The target is a DUF4178 domain-containing protein from Eubacteriales, possibly just one domain of it.

Target sequence: MQKLIDSLTENKKVNIKGKDYYVKSKVLYTIEEDKSVYYFKYELSENLNMIIIPDDDLLYIGKVVNDLDWKRISENEIQYNGEIYHKTGGGHQIISKIEFGNEEEVEGKCIFEDYECLNHIISIGVLTEKNIRADLYAEIIQKEDIIF

Starting minibinder: NNPIMTLEEIRKLFEKYLAKLKKAKESEEIEAALRFFERLEQRAKRGVRKGKIGEDEYENLKRQMRYEVKKVQ

Folding the sequences together gives this model.
């Protein structure tokens, strides 16, 4: 995972599952509740987001969606498109470091909860400075899906 | 908001997805289940690093999970 993180530099062309993208930003995040938790978010061309959680060996891609029609079924479970997602994390996201990218355009402070099924992640979030709901619908991928 | 899964939460998800693996017919579904189990191992390892799971508990969980997965395959 670290080799991938170090290789994704500003304006790098990266192929993901047969389609080319360009790296626009790289931001290191942590969680206010436990600052030893960390992850990277990359914005790519075409508004594609890529998230890397090294400690979980987890890599996923998706787009922010304002109208994702998930339904809560319990404190720790949501349903979307016929699939049950289980809560695996959450907290108050804060920026630890902007490695590169436009500070005005990168994702800022948010309160979020992550839900996971076998192949997908839904991150339910509220951008606390603008009080705007921002859900991420994402596909879990592997390092081998990425050519750079 | 708790970013660290407990041992009990990990075991519960393992049992649920082991049942899904037993019913899986597509190779992609099988591979996704196997990768999900690897993520559970990493989350348990994070719990060890944070002092919430004992190292012996982690090794036992890892051994048990791998044994049960091998039996299904």

All structures and binding outcomes here are computed predictions, not measurements.

## Variant 1: the N-terminal loop

With proline in place of the binder's Ile4, the predicted verdict is inconsequential. The isoleucine only grazes target Asp34 and Val37, and proline makes no lasting contact, so there seems little to lose. The starting sequence remains the working design.

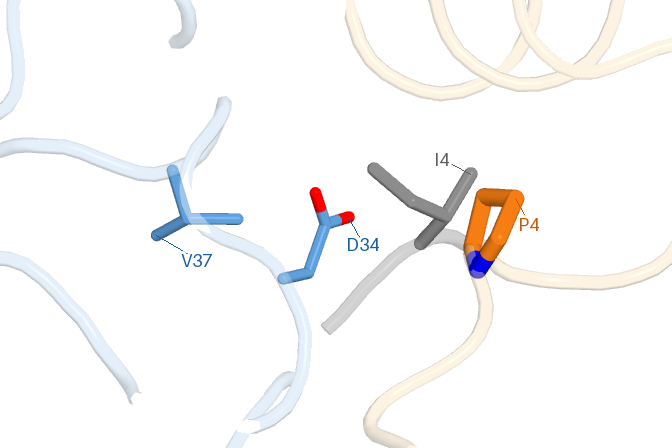
Proline (new, orange) in place of Ile4 (old, gray), with target Asp34 and Val37 (blue). Each close-up shows one of several predicted models, with close polar atoms joined by dashes; only those that persist from model to model count as bonds in the text.

## Variant 2: both helices

Relative to the working design, arginine in place of Lys20, valine in place of Phe36 and tyrosine in place of Lys50 leave the predicted association about the same. Arg20 keeps the salt bridge to target Glu83 and also reaches Leu118, which the small Val36 hardly meets. Tyr50 rests against target Ser36 but loses the salt bridge to Asp34. Gains and losses may cancel, and none of the mutations is kept.

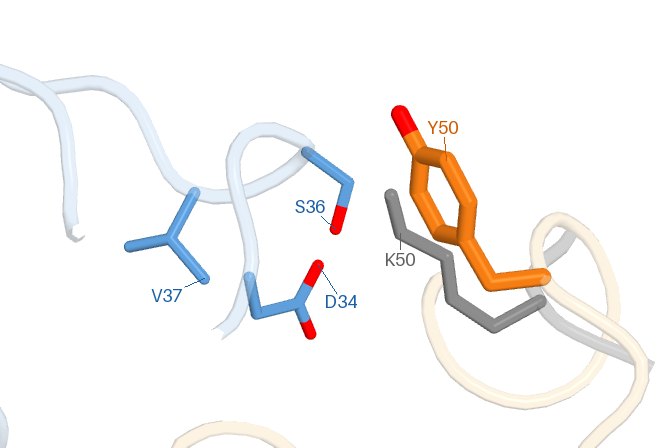
Tyrosine in place of Lys50, with target Asp34, Ser36 and Val37.

## Variant 3: helix 2

All told, the variant with leucine in place of Phe36 is predicted to bind much as before. Leucine loses contact with target Glu116 but still covers Leu118, suggesting that this hydrophobic contact needs no aromatic ring. Phe36 stays.

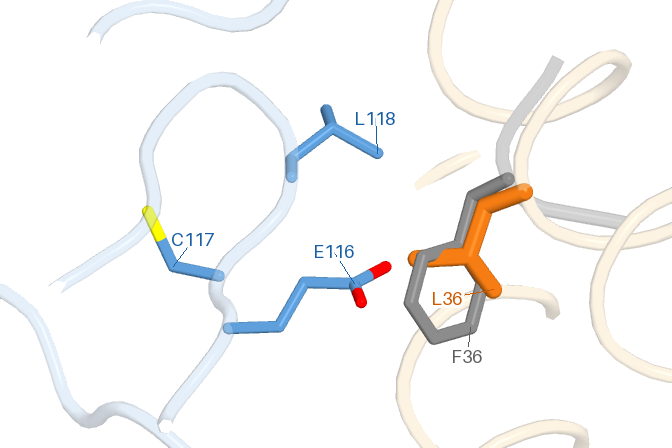
Leucine in place of Phe36, with target Glu116, Cys117 and Leu118.

## Variant 4: helix 2

Lysine in place of Arg39 and methionine in place of Gln42 together reduce predicted binding, and both are dropped. Arg39 normally lies against target Leu58, pairs with Glu116 and hydrogen-bonds to the Leu118 backbone, while Gln42 touches Asp56. Lysine may be unable to do all of arginine's jobs, but the variant has no reliable modelled placement to check this against.

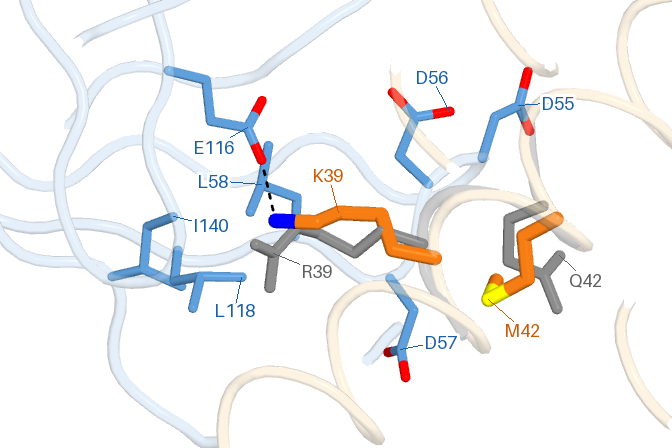
Lysine in place of Arg39 and methionine in place of Gln42, with target Asp56, Leu58, Glu116 and Leu118.

## Variant 5: loop and helices

Tyrosine in place of Ile4, arginine in place of Lys12 and lysine in place of Arg46 leave the predicted hold on the target much tighter. Tyr4 both rests against and hydrogen-bonds to target Asp34, which isoleucine only brushed. Position 12 stays out of contact, and Lys46 preserves the salt bridge to target Asp56. Tyrosine is the likeliest contributor, though it is not tested alone. This becomes the working design.

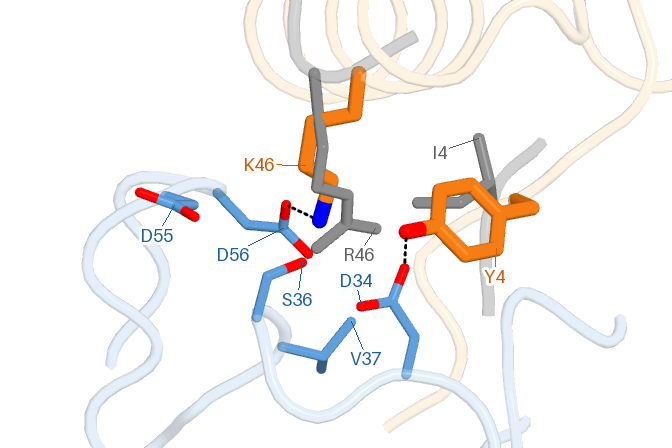
Tyrosine in place of Ile4 and lysine in place of Arg46, with target Asp34, Val37 and Asp56.

## Variant 6: helix 2

For glycine in place of Arg43, the predicted binding outlook is strongly negative. Arginine bridges target Asp56 and Glu116 and leans on Thr88. Glycine does none of this, probably leaving both acids short of a partner, and it can also destabilize a helix. Arg43 stays.

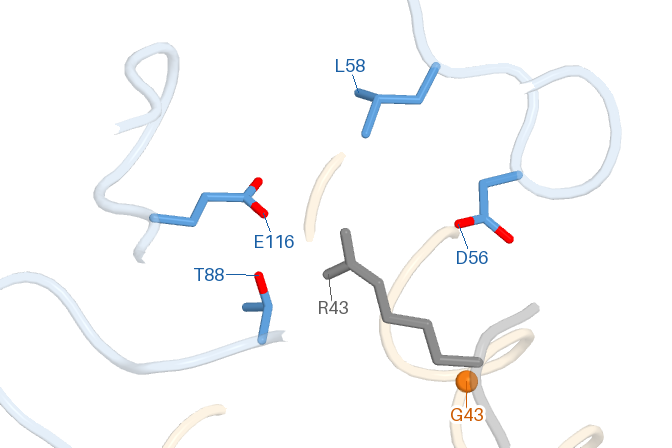
Glycine in place of Arg43, with target Asp56, Thr88 and Glu116.

## Variant 7: loop and helix 1

With glutamate in place of Pro3 and phenylalanine in place of Leu13, the predicted verdict is highly detrimental. Position 3 trades target Val37 for Ile31 and brings a negative charge near Asp34, which loses its hydrogen bond from binder Tyr4. Phe13 meets target His86 as leucine did. Repulsion is a plausible cause, and neither mutation is kept.

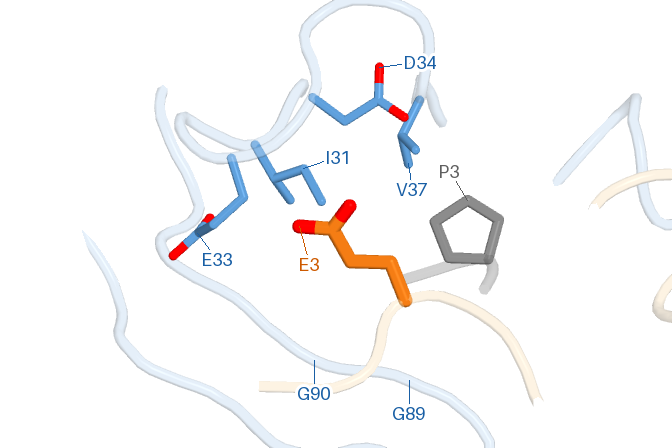
Glutamate in place of Pro3, with target Ile31, Asp34 and Val37.

## Variant 8: helix 2

Arginine in place of Ala32, tyrosine in place of Ala33 and glutamine in place of Arg35 weaken the predicted association. The larger residues at 32 and 33 both lie against target Leu118, but Gln35 lacks arginine's hydrogen bond to target Gln142. Binder Lys50 also loses its salt bridge to target Asp34. The added bulk apparently fails to compensate, and the variant is set aside.

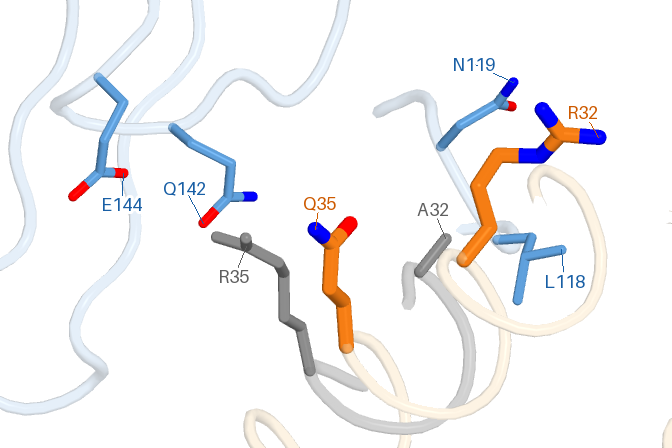
Arginine in place of Ala32 and glutamine in place of Arg35, with target Leu118, Asn119 and Gln142.

## Variant 9: both helices

The variant with serine in place of Tyr17, leucine in place of Arg35 and methionine in place of Arg43 is predicted to bind far more weakly. Ser17 falls short of target Leu118, Leu35 cannot hydrogen-bond to Gln142, and Met43 keeps the Thr88 contact without either salt bridge. The last loss echoes variant 6, though all three may matter. The working design stands.

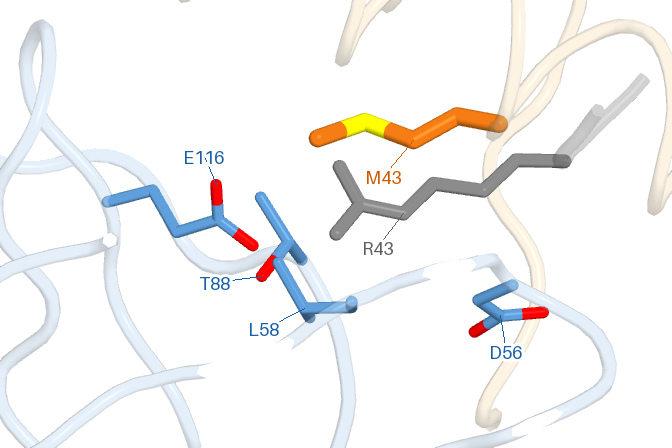
Methionine in place of Arg43, with target Asp56, Thr88 and Glu116.

## Variant 10: both helices

Phenylalanine in place of Leu13, valine in place of Ala33 and tyrosine in place of Lys46 sharply reduce predicted binding. Phe13 still meets target His86, and Val33 gains contact with Leu118. Tyr46 gives up the salt bridge to target Asp56 for contacts with Asp34 and Val37, while binder Pro3 loses Val37. The missing charge may be responsible, but Phe13, shared with variant 7, is also suspect. Nothing is carried forward.

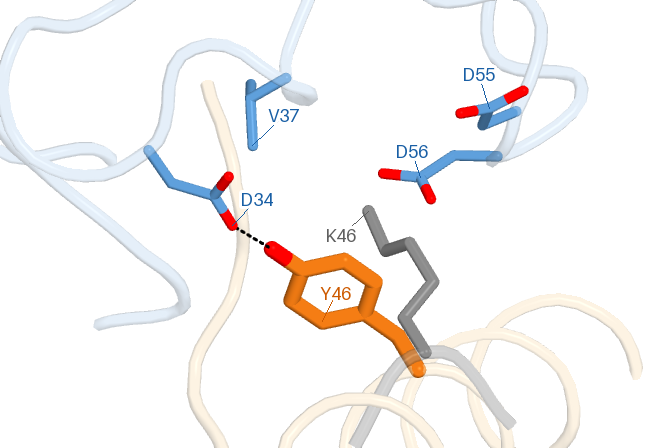
Tyrosine in place of Lys46, with target Asp34, Val37 and Asp56.

## Variant 11: loop and helix 2

Aspartate in place of Asn1, leucine in place of Phe36 and glycine in place of Arg49 leave the predicted hold looser. Asp1 sits near the like-charged target Glu33 and Glu113, and Gly49 forfeits the salt bridge to Asp55. Since Leu36 was tolerated earlier, the charge changes are the likelier causes. The variant is dropped.

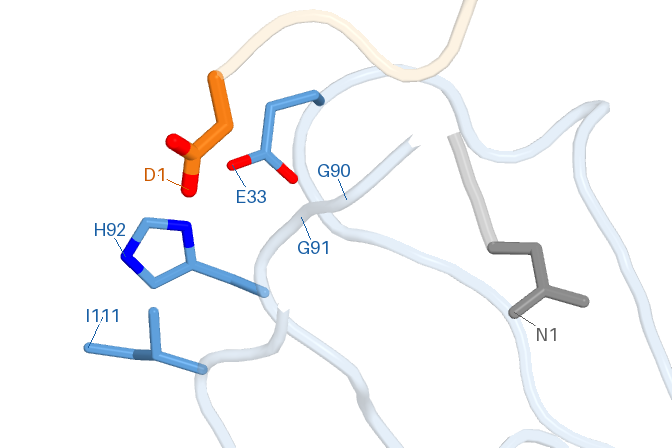
Aspartate in place of Asn1, with target Glu33, Gly90 and Gly91 and the old binder overlaid on the new pose.

## Variant 12: loop and helix 2

For threonine in place of Asn2, leucine in place of Phe36 and threonine in place of Arg49, the predicted outlook is strongly negative. No dependable complex emerges, so the new contacts are unknown. Asn2 only skims target Gly89 and Gly90, while removing Arg49 again takes a partner from target Asp55, which may contribute. None is kept.

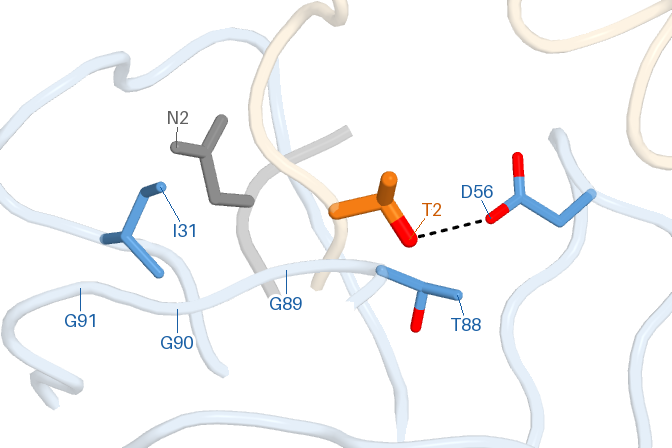
Threonine in place of Asn2, with target Gly89 and Gly90.

## Variant 13: helix 1

With tyrosine in place of Lys16, the predicted verdict is beneficial. Lysine touches and hydrogen-bonds to target His86, whereas tyrosine only lies against it. The contacts alone do not explain the gain, though a flat ring may suit the histidine better than a flexible chain. Tyr16 joins the working design.

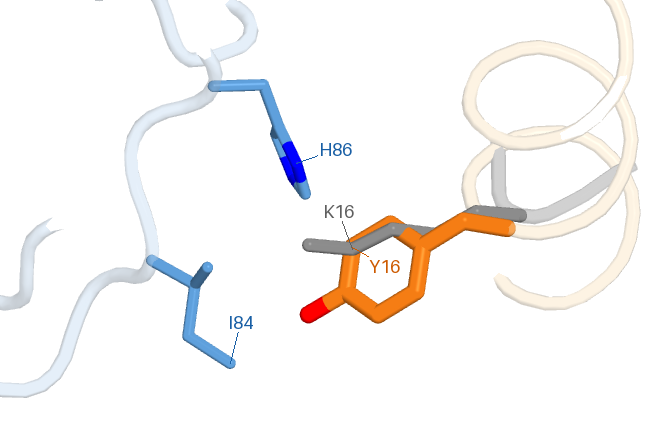
Tyrosine in place of Lys16, with target Ile84 and His86.

## Variant 14: the N-terminal loop

Histidine in place of Tyr4 and tyrosine in place of Met5 weaken the predicted association. His4 leaves target Asp34, Tyr5 only brushes the Thr88 that methionine covered, and binder Pro3 loses target Val37. The loop appears less well anchored, and both mutations are dropped.

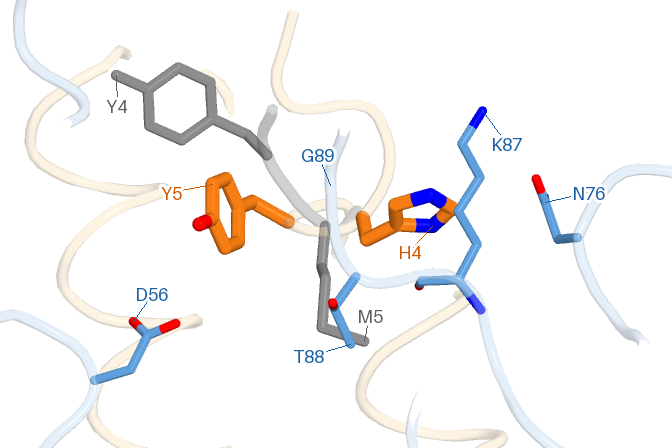
Histidine in place of Tyr4 and tyrosine in place of Met5, with target Lys87 and Thr88 and the old binder overlaid on the new pose.

## Variant 15: helix 2

All told, the variant with leucine in place of Arg43 is predicted to bind far more weakly. Leucine retains target Thr88 but cannot pair with Asp56 or Glu116, and a new bridge from binder Arg39 to Asp56 does not make up for it. Because leucine suits helices, the loss points to arginine's charge rather than helix stability. Arg43 stays.

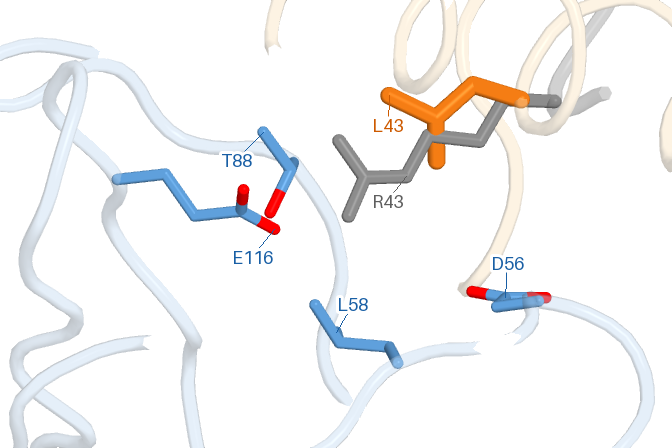
Leucine in place of Arg43, with target Asp56, Thr88 and Glu116.

## Variant 16: loop and helix 1

Tyrosine in place of Asn2, leucine in place of Tyr4 and valine in place of Leu13 greatly reduce predicted binding. Tyr2 gains contacts with target Ile31, Gly89 and Gly90, and Val13 still meets His86, but Leu4 lets go of Asp34. This fits an anchoring role for Tyr4 without isolating it. The variant is set aside.

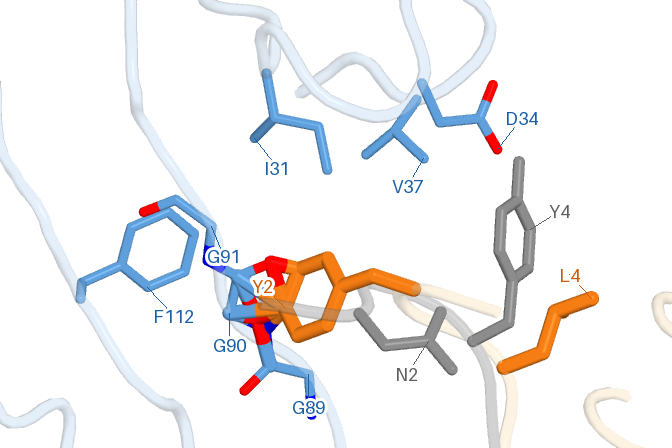
Tyrosine in place of Asn2 and leucine in place of Tyr4, with target Ile31, Asp34 and Gly90.

## Variant 17: loop and helix 2

Histidine in place of Pro3 and tyrosine in place of Arg35 leave the predicted hold much looser. The binder shifts, with His3 moving from target Val37 to Lys87 and Thr88. Tyr35 exchanges the hydrogen bond to target Gln142 for one to the Asp57 backbone. Binder Tyr4 loses target Asp34 entirely, which may outweigh the new contacts. Neither mutation is kept.

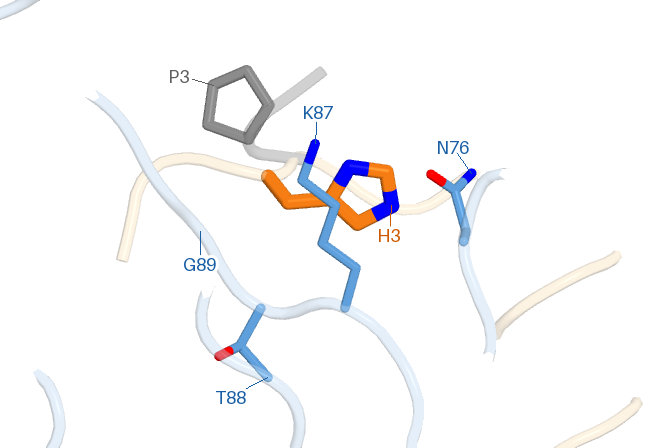
Histidine in place of Pro3, with target Lys87 and Thr88 and the old binder overlaid on the new pose.

## Variant 18: loop and helix 2

For serine in place of Asn2 and isoleucine in place of Gln42, the predicted outlook is positive. Both old residues have only glancing contacts. Ser2 forms a backbone-to-backbone hydrogen bond with target Gly90, and Ile42 settles against Asp56. Binder Asn1 also gains hydrogen bonds to target Lys87 and the Phe112 backbone. Either mutation could account for the gain, and both are kept.

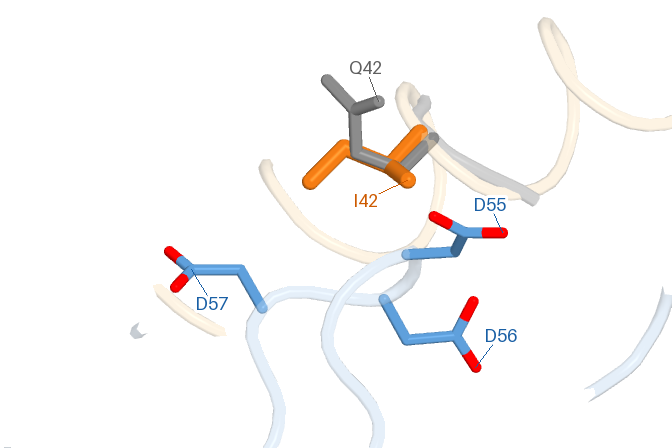
Isoleucine in place of Gln42, with target Asp55, Asp56 and Asp57.

## What the predictions favor

Variant 18 is the best design overall, predicted to bind far better than the start and with a confidently modelled interface. It carries Ser2, Tyr4, Arg12, Tyr16, Ile42 and Lys46.

Final sequence: NSPYMTLEEIRRLFEYYLAKLKKAKESEEIEAALRFFERLEIRAKKGVRKGKIGEDEYENLKRQMRYEVKKVQ

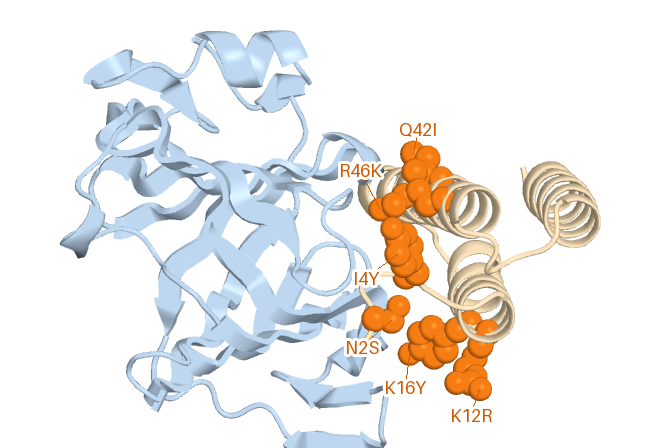
The final complex, with the target pale blue, the binder pale orange and the mutated side chains as orange spheres.

The predictions favor positive charge along helix 2, facing the target's acids. The clearest case is binder Arg43, which bridges target Asp56 and Glu116. Combined mutations also support arginine at 39 and 49, and lysine or arginine at 46.

On helix 1, they favor tyrosine at 16 against target His86, with Leu13 and Tyr17 alongside. Phenylalanine or leucine at 36 can cover target Leu118. In the loop, the favored arrangement has Pro3 on target Val37, Tyr4 hydrogen-bonded to Asp34, Met5 on Thr88 and the Ser2 backbone paired with Gly90.

The changes to avoid are uncharged residues at 43 and, less certainly, acidic residues at 1 or 3, replacements for Leu13 or Arg35, and anything that pulls Tyr4 away from target Asp34.